The target is a protein from red algae (Rhodophyta) containing a NifU C-terminal domain, a fold associated with iron-sulfur cluster assembly. Its site was a largely hydrophobic surface formed by two helical stretches and edged with charged residues.

Target sequence: MQQAPPSTAGGAELVSSSTSPSSVLPLTLANVETVLDELRPYLMADGGNVSVAEIDGATVRLALEGACGSCPSSMMTMKMGIERRLLEAIPEIEEVCQVEPAGPPLTPEGVEGVLNEVRPFLNVAGGGIELVKMTPDSALPVVRLKMQGTGAAINSVKIEITQRLKRNFPKISQVVFE

Starting minibinder, 65 residues: NSERRMRRFLKSEIFKKLVRLTKKALKKGKDFPIRFFKGFIAELFPDKKIRKIIMREYRRALRQQ

Co-folded model of the target and the binder:
Amino acid sequence: MQQAPPSTAGGAELVSSSTSPSSVLPLTLANVETVLDELRPYLMADGGNVSVAEIDGATVRLALEGACGSCPSSMMTMKMGIERRLLEAIPEIEEVCQVEPAGPPLTPEGVEGVLNEVRPFLNVAGGGIELVKMTPDSALPVVRLKMQGTGAAINSVKIEITQRLKRNFPKISQVVFE
Amino acid sequence: NSERRMRRFLKSEIFKKLVRLTKKALKKGKDFPIRFFKGFIAELFPDKKIRKIIMREYRRALRQQ
């Protein structure tokens, strides 16, 4: 039996410890948390963090958090590093998935709140925007919008509205303009 | 032609309203208004030189009391 304190403490159980994954772990919540605790100082130094959302059979679902969590490339790099370490320590894991952070529920009232932030600018330009339909309970939620008037063809505005909606309601899969 | 249209726009109520709305939104920490304005003038003024001048005047107006 081997123990790995930060320094060699004498006794037969301690060796000059490599970071070797020779000590593999079964898939349990406690073991996943232990592995993540090794990573947390590095994640927090980069402005991020991680929590376990659930363990579903051989799939570990993680919630990635961070002050700069809006950068998709940084989130992907973080997820890949966490996944690699988890698979090294807990080979029973078949997949590591990122869950979307807890956010406000996707409701027509919430969507209208976001749209109201942009409406004054659209109205000055002679345009407007309507929420046509949404499927919040779908596995792939879609929000359908219709722009009217002079601003209807402004792609940069459509992109901005899409980004604002997805930032406020991360479960949205697609925003569609009619 | 394009320069005349630009001068008309810079004196227009639309431009003045967009500046006022942007100032109000920036006080609330909203990040939308400048990106909206860039997209709006890109549709109205295809000439890149004209758009640069408009953006300069827009930013100047935002700095004024």

One stretch of the site ran from Glu117 to Ala125, the other from the loop residue Gly151 to Arg164, and the binder faced them with its second and third helices. Throughout, residues numbered above 100 are the target's, and the rest are the binder's. All structures and binding outcomes here were computational estimates, and none was measured.

## Design 1: Positions 14 and 40

The first design combined p.Ile14Thr and p.Phe40Tyr. Ile14, in helix 2, had grazed the target's Val124, while Phe40, in helix 3, had rested on Ala125. The pair was predicted to stabilize the complex greatly, making this the best design so far. Thr14 still only brushed Val124, but Tyr40 covered both Val124 and Ala125. Nearby, Phe32 reached Ser156 and Phe36 reached Ala153, leaving Val118 and Leu122, respectively. The tyrosine may have reseated helix 3, although this design did not separate the two mutations.

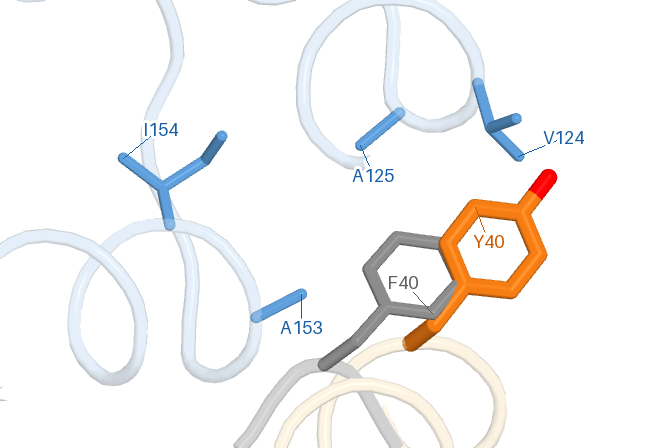
Close-up of p.Phe40Tyr, with the old side chain in gray, the new one in orange and the target's Val124, Ala125, Ala153 and Ile154 in blue. These views use one predicted model apiece and draw its polar contacts as dashes; the text follows the consensus of the predictions, so the two can differ.

## Design 2: Position 43

Next came p.Glu43Asp, at a helix 3 glutamate that only skimmed Gly151 and Ala152. It was predicted to stabilize the complex and was carried forward. Asp43 settled against both residues and hydrogen-bonded to the backbone of Ala152 and Ala153, while Tyr40 gained contact with Ala153. Backbone amides at the start of a helix often lack partners, and the shorter side chain probably placed its carboxylate well to cap them.

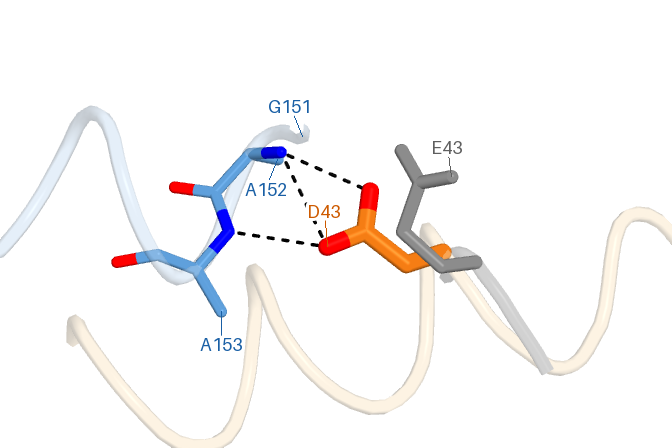
The p.Glu43Asp mutation beside the target's Gly151, Ala152 and Ala153.

## Design 3: Positions 18 and 35

Here p.Leu18Val shortened a side chain lying on Val124, and p.Arg35Lys replaced the salt-bridge partner of Glu160. Strong destabilization of the complex was predicted, so both were dropped. The binder shifted: Val18 met Phe121 instead, Lys35 found no lasting partner, and Phe32 left Ser156 and Val157. Valine may have been too short to preserve the seating, but either mutation could have contributed.

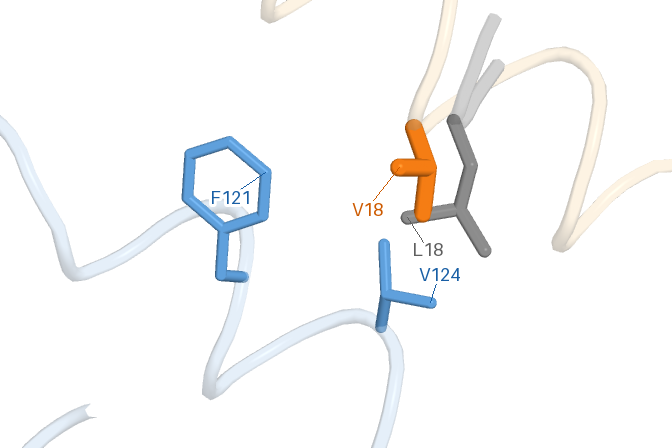
The p.Leu18Val mutation with the target's Phe121 and Val124.

## Design 4: Positions 1, 18 and 64

This design joined p.Leu18Phe, at the Val124 contact, with p.Asn1Gln and p.Gln64Asn, at terminal residues that had no persistent contact. The set was predicted to destabilize the complex severely and was discarded. Phe18 touched Phe121 as well as Val124, but Tyr40 lost Val124 and Ala153, and Phe32 lost Ser156. Since the termini remained uninvolved, the bulkier ring was the likeliest cause.

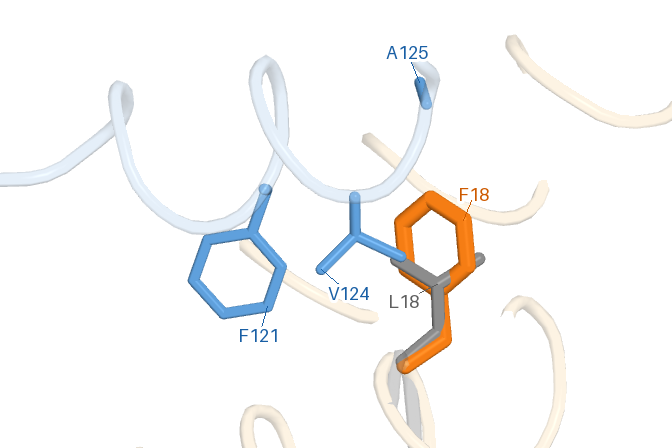
The p.Leu18Phe mutation near the target's Phe121, Val124 and Ala125, with the old binder laid onto the new pose.

## Design 5: Positions 33, 35 and 36

Helix 3 received p.Pro33Leu, p.Arg35His and p.Phe36Met. Pro33 had lain on Phe121, Arg35 had paired with Glu160, and Phe36 had spanned Phe121, Ala125, Ala153 and Val157. The prediction was a greatly destabilized complex, and none was kept. In a shifted pose, Leu33 retained Phe121, His35 touched Glu160 without a salt bridge, and Met36 lay against Val118, Phe121, Leu122 and Glu160. Leu21 and Phe32 both lost Phe121, suggesting that the mutations together had disrupted the central packing.

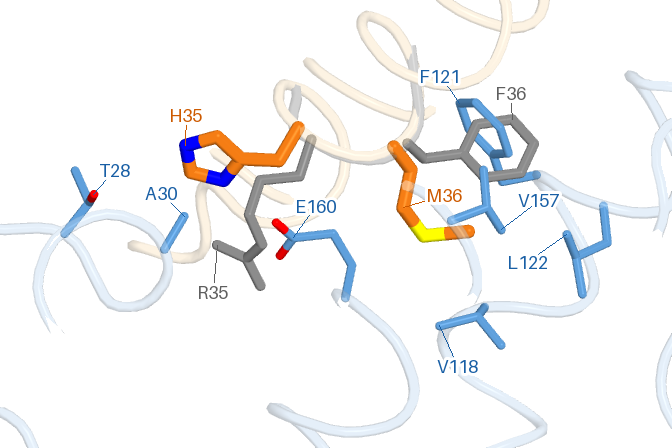
The p.Phe36Met and p.Arg35His mutations near the target's Val118, Phe121, Leu122, Val157 and Glu160, with the old binder laid onto the new pose.

## Design 6: Positions 32 and 33

The mutations p.Phe32Arg and p.Pro33Trp replaced a ring nestled among Phe121, Ser156, Val157 and Glu160, and the neighboring proline on Phe121. They were predicted to destabilize the complex markedly and were set aside. The binder could not be placed reliably, so its new contacts were unknown. A charge in a partly hydrophobic pocket, or the bulk of tryptophan, might have been responsible.

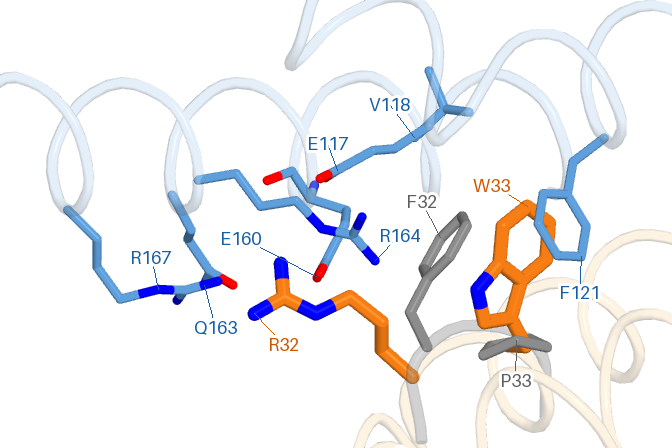
The p.Phe32Arg and p.Pro33Trp mutations laid onto the earlier design's pose, near the target's Val118, Phe121, Glu160 and Arg164.

## Design 7: Positions 18 and 21

With p.Leu18Trp and p.Leu21Phe, aromatic rings replaced the leucines on Val124 and on Pro120 and Phe121, respectively. A large predicted destabilization of the complex ruled them out. Trp18 added Phe121 and Phe21 added Val124, but Phe36 lost Phe121, and Phe32 traded Ser156 and Val157 for Val118 and Arg164. Extra bulk on helix 2 apparently came at the expense of helix 3's fit.

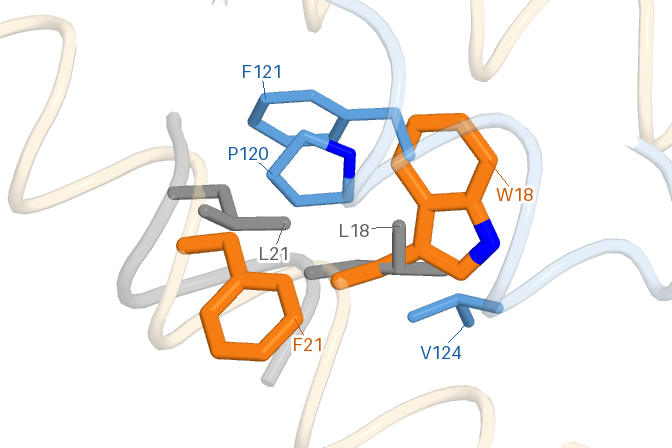
The p.Leu21Phe and p.Leu18Trp mutations with the target's Pro120, Phe121 and Val124.

## Design 8: Positions 18 and 33

This design paired p.Leu18Ile, at the Val124 contact, with p.Pro33His, at a Phe121 contact. The complex was predicted to be strongly destabilized, and the best design so far stood. Ile18 touched Phe121 and Val124, and His33 stayed on Phe121, yet Leu21 and Phe32 both lost that ring. Isoleucine's different branching or the larger histidine may have disturbed the packing around it.

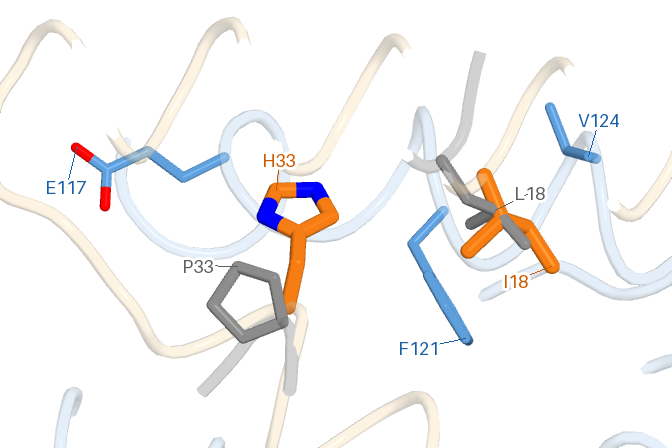
The p.Leu18Ile and p.Pro33His mutations near the target's Glu117, Phe121 and Val124.

## Design 9: Position 17

The single mutation p.Lys17Glu reversed the charge of a helix 2 residue leaning on Val124. Predicted stability was essentially unchanged, and the lysine was retained. Glu17 made only glancing contact with Val124, suggesting that neither close packing nor positive charge mattered much at this position.

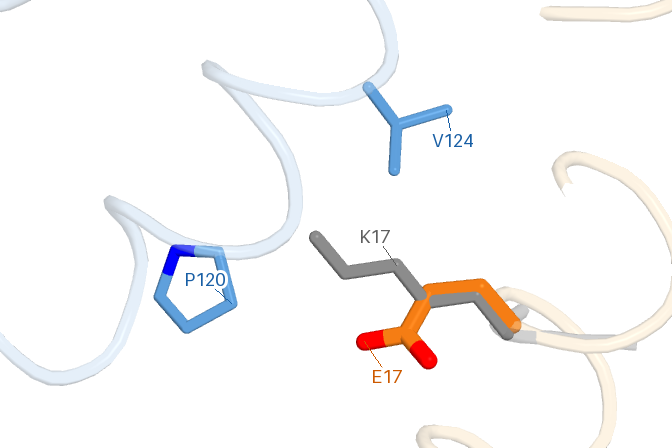
The p.Lys17Glu mutation beside the target's Pro120 and Val124.

## Design 10: Position 40

The mutation p.Tyr40Phe removed the hydroxyl from the ring covering Val124, Ala125 and Ala153. It was predicted to destabilize the complex greatly, so tyrosine stayed. Phe40 lay on Ala125 and Ile154, while Phe36 lost Ala153 and Phe32 slipped from Ser156 and Val157 toward Val118. This reversion supported Tyr40 as a major source of design 1's gain. The hydroxyl seemed to influence how helix 3 sat, although no hydrogen bond to the target explained the effect.

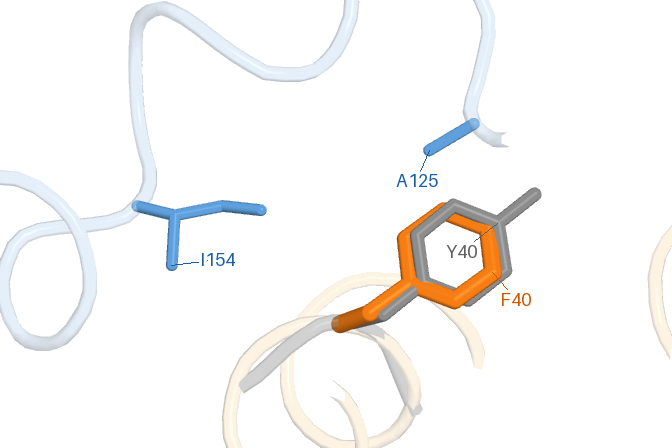
The p.Tyr40Phe mutation near the target's Ala125 and Ile154, with the old binder laid onto the new pose.

## Design 11: Positions 17, 32 and 36

Here p.Lys17Gln, at the Val124 contact, accompanied p.Phe32Ile and p.Phe36Ile, which replaced the rings bridging Phe121 and Val157. Together they were predicted to destabilize the complex heavily and were not adopted. Gln17 kept Val124, but the binder moved, bringing Ile32 to Glu117, Val118 and Arg164, and Ile36 to Val118, Phe121, Val157 and Glu160. Asp43 lost its hydrogen bond to Ala152. The smaller, branched isoleucines probably could not fill the space as the flat rings had.

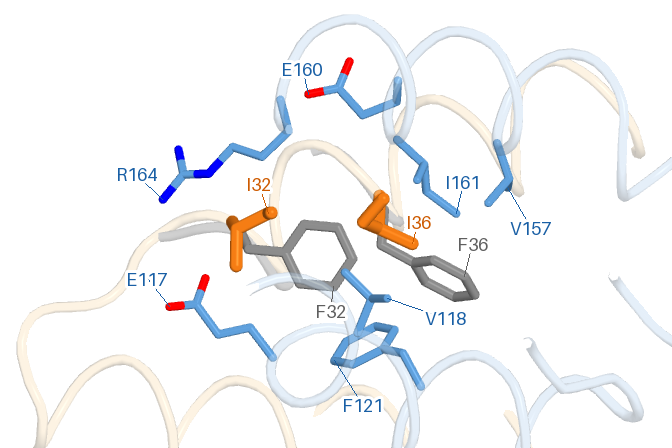
The p.Phe36Ile and p.Phe32Ile mutations near the target's Val118, Phe121, Val157, Glu160 and Arg164, with the old binder laid onto the new pose.

## Design 12: Positions 17 and 32

The next pair was p.Lys17Ile, on Val124, and p.Phe32Tyr, in the pocket between Phe121 and Val157. Modelling predicted a much less stable complex, and neither was kept. No dependable binding position emerged. Given the earlier tolerance at position 17, a poorly accommodated hydroxyl on residue 32 seemed the likelier cause, though it was not tested alone.

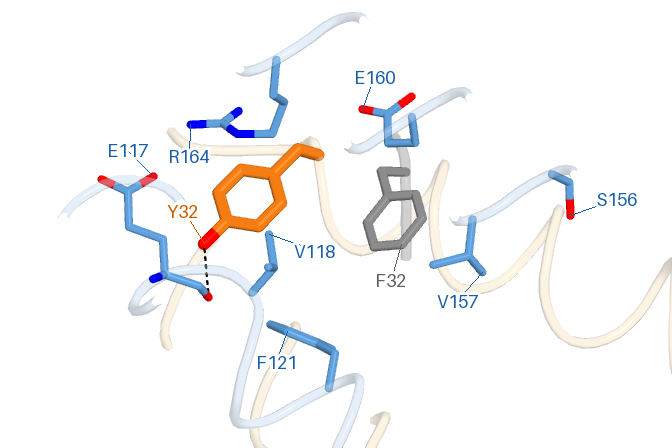
The p.Phe32Tyr mutation with the target's Phe121, Ser156, Val157, Glu160 and Arg164.

## Design 13: Positions 25, 46 and 47

This design introduced p.Ala25Glu in helix 2, with p.Pro46Ser and p.Asp47Ser in a loop. None of the old residues had touched the target consistently. The combination was predicted to stabilize the complex and became the best design so far. Glu25 lay against Phe121 and formed a salt bridge with Arg164, while the serines made no lasting contact. Glutamate plausibly supplied both reach and complementary charge, though the loop mutations may have helped indirectly. Lys30 also paired with Glu117, but that bridge had appeared in several rejected designs too.

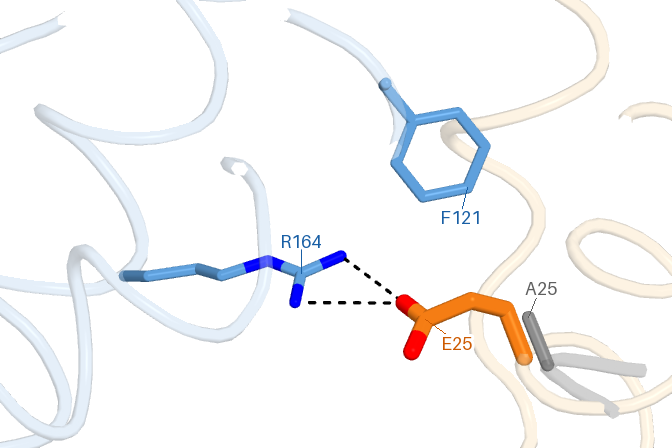
The p.Ala25Glu mutation with the target's Phe121 and Arg164.

## Design 14: Position 18

The mutation p.Leu18Gly removed the side chain resting on Val124. Alone, it was predicted to destabilize the complex severely, so leucine remained. The binder's placement became uncertain. Glycine offers no side chain for packing and tends to loosen helices, and either effect could have mattered.

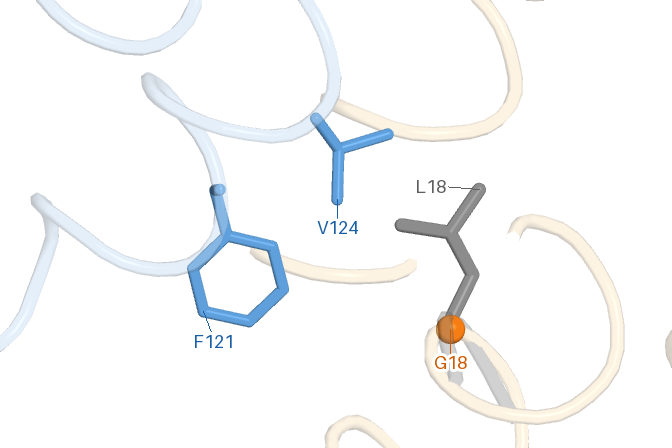
The p.Leu18Gly mutation laid onto the earlier design's pose, near the target's Phe121 and Val124.

## Design 15: Position 35

With p.Arg35Ser, a small polar residue replaced the arginine paired with Glu160. The predicted stability of the complex hardly moved, and arginine was kept. Ser35 merely grazed Ser156. The salt bridge therefore seemed dispensable, which suggested that the other mutations in designs 3 and 5 had driven those losses.

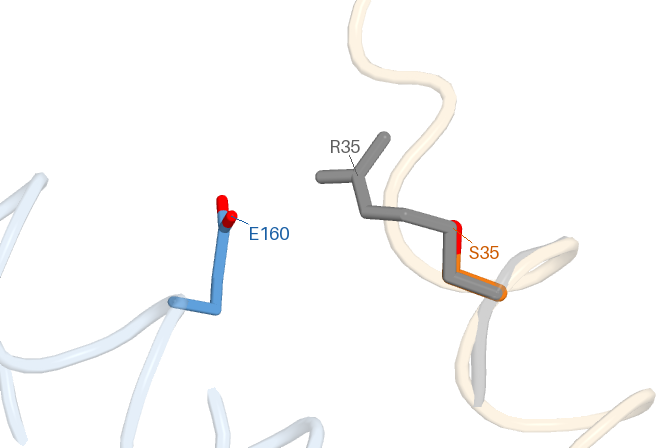
The p.Arg35Ser mutation beside the target's Glu160.

## Design 16: Position 32

The mutation p.Phe32His placed a smaller, polar ring at the position contacting Phe121, Ser156, Val157 and Glu160. It was predicted to destabilize the complex sharply and was rejected. The binder shifted, leaving His32 against Arg164. Glu25 lost both Phe121 and its salt bridge, Phe36 left Ala125, and Arg35 approached the like-charged Arg164. Taken with the other substitutions here, this suggested that the pocket favored both the shape and the nonpolar character of phenylalanine.

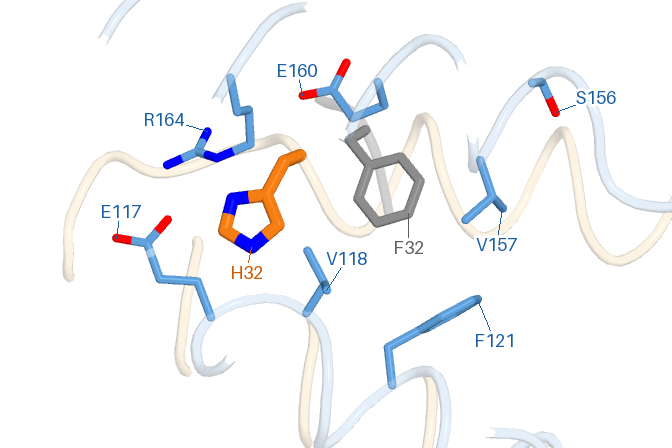
The p.Phe32His mutation among the target's Phe121, Ser156, Val157, Glu160 and Arg164.

## Design 17: Position 43

The mutation p.Asp43Glu lengthened the residue that sat on Gly151 and Ala152 and bonded to the backbone of Ala152 and Ala153. Destabilization of the complex was predicted, and aspartate stayed. Glu43 only skimmed Gly151 and Ala152, without the hydrogen bonds. Tyr40 lost Ala153, and Lys30 parted from Glu117. Because the charge was unchanged, side-chain length was the likely explanation, mirroring design 2.

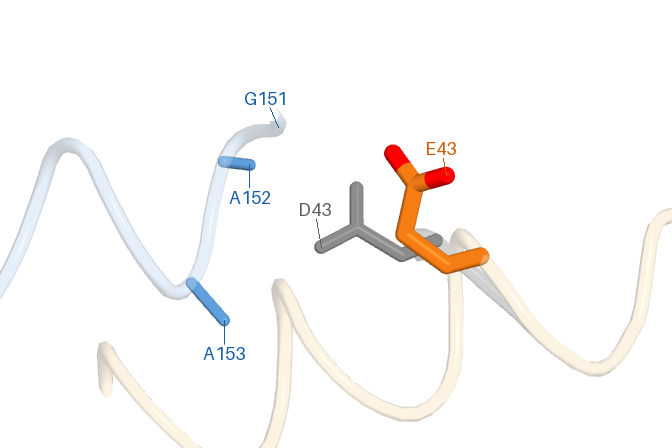
The p.Asp43Glu mutation beside the target's Gly151, Ala152 and Ala153.

## What the predictions favored

The best design overall was design 13, carrying p.Ile14Thr, p.Ala25Glu, p.Phe40Tyr, p.Glu43Asp, p.Pro46Ser and p.Asp47Ser. Its interface was modelled with confidence, and it was predicted to form a far more stable complex than the starting binder.

Final sequence: NSERRMRRFLKSETFKKLVRLTKKELKKGKDFPIRFFKGYIADLFSSKKIRKIIMREYRRALRQQ

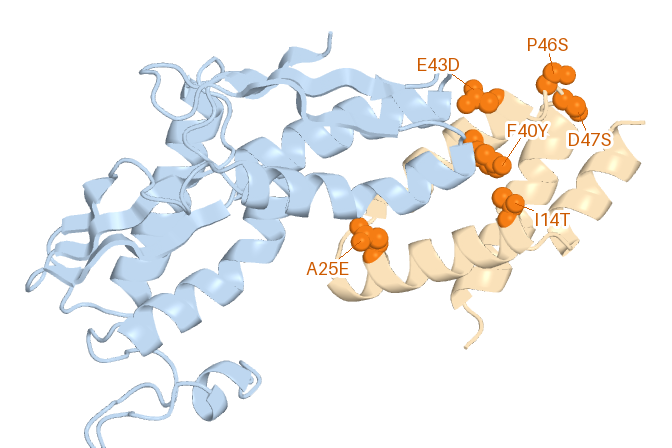
The whole final complex, with the target in pale blue, the binder in pale orange and the side chains that differ from the start as orange spheres.

The predictions favored a closely fitted hydrophobic center around the target's Phe121, Val124 and Val157. Single mutations supported phenylalanine at binder position 32, between Phe121 and Val157, and tyrosine at 40, over Val124, Ala125 and Ala153. Leucine was favored at 18, on Val124, although only glycine was tested there alone. Leu21, Pro33 and Phe36 completed the packing around Phe121, but were changed only in combinations.

At the edges, the predictions favored a short carboxylate, Asp43, against the backbone of Ala152 and Ala153 and, less certainly, Glu25 reaching Arg164. Positions 17 and 35 each tolerated a very different side chain. The changes to avoid were polar or charged residues at 32, loss of the hydroxyl at 40, a longer acid at 43, and resizing of the central hydrophobic side chains, which often made new contacts while displacing the existing ones.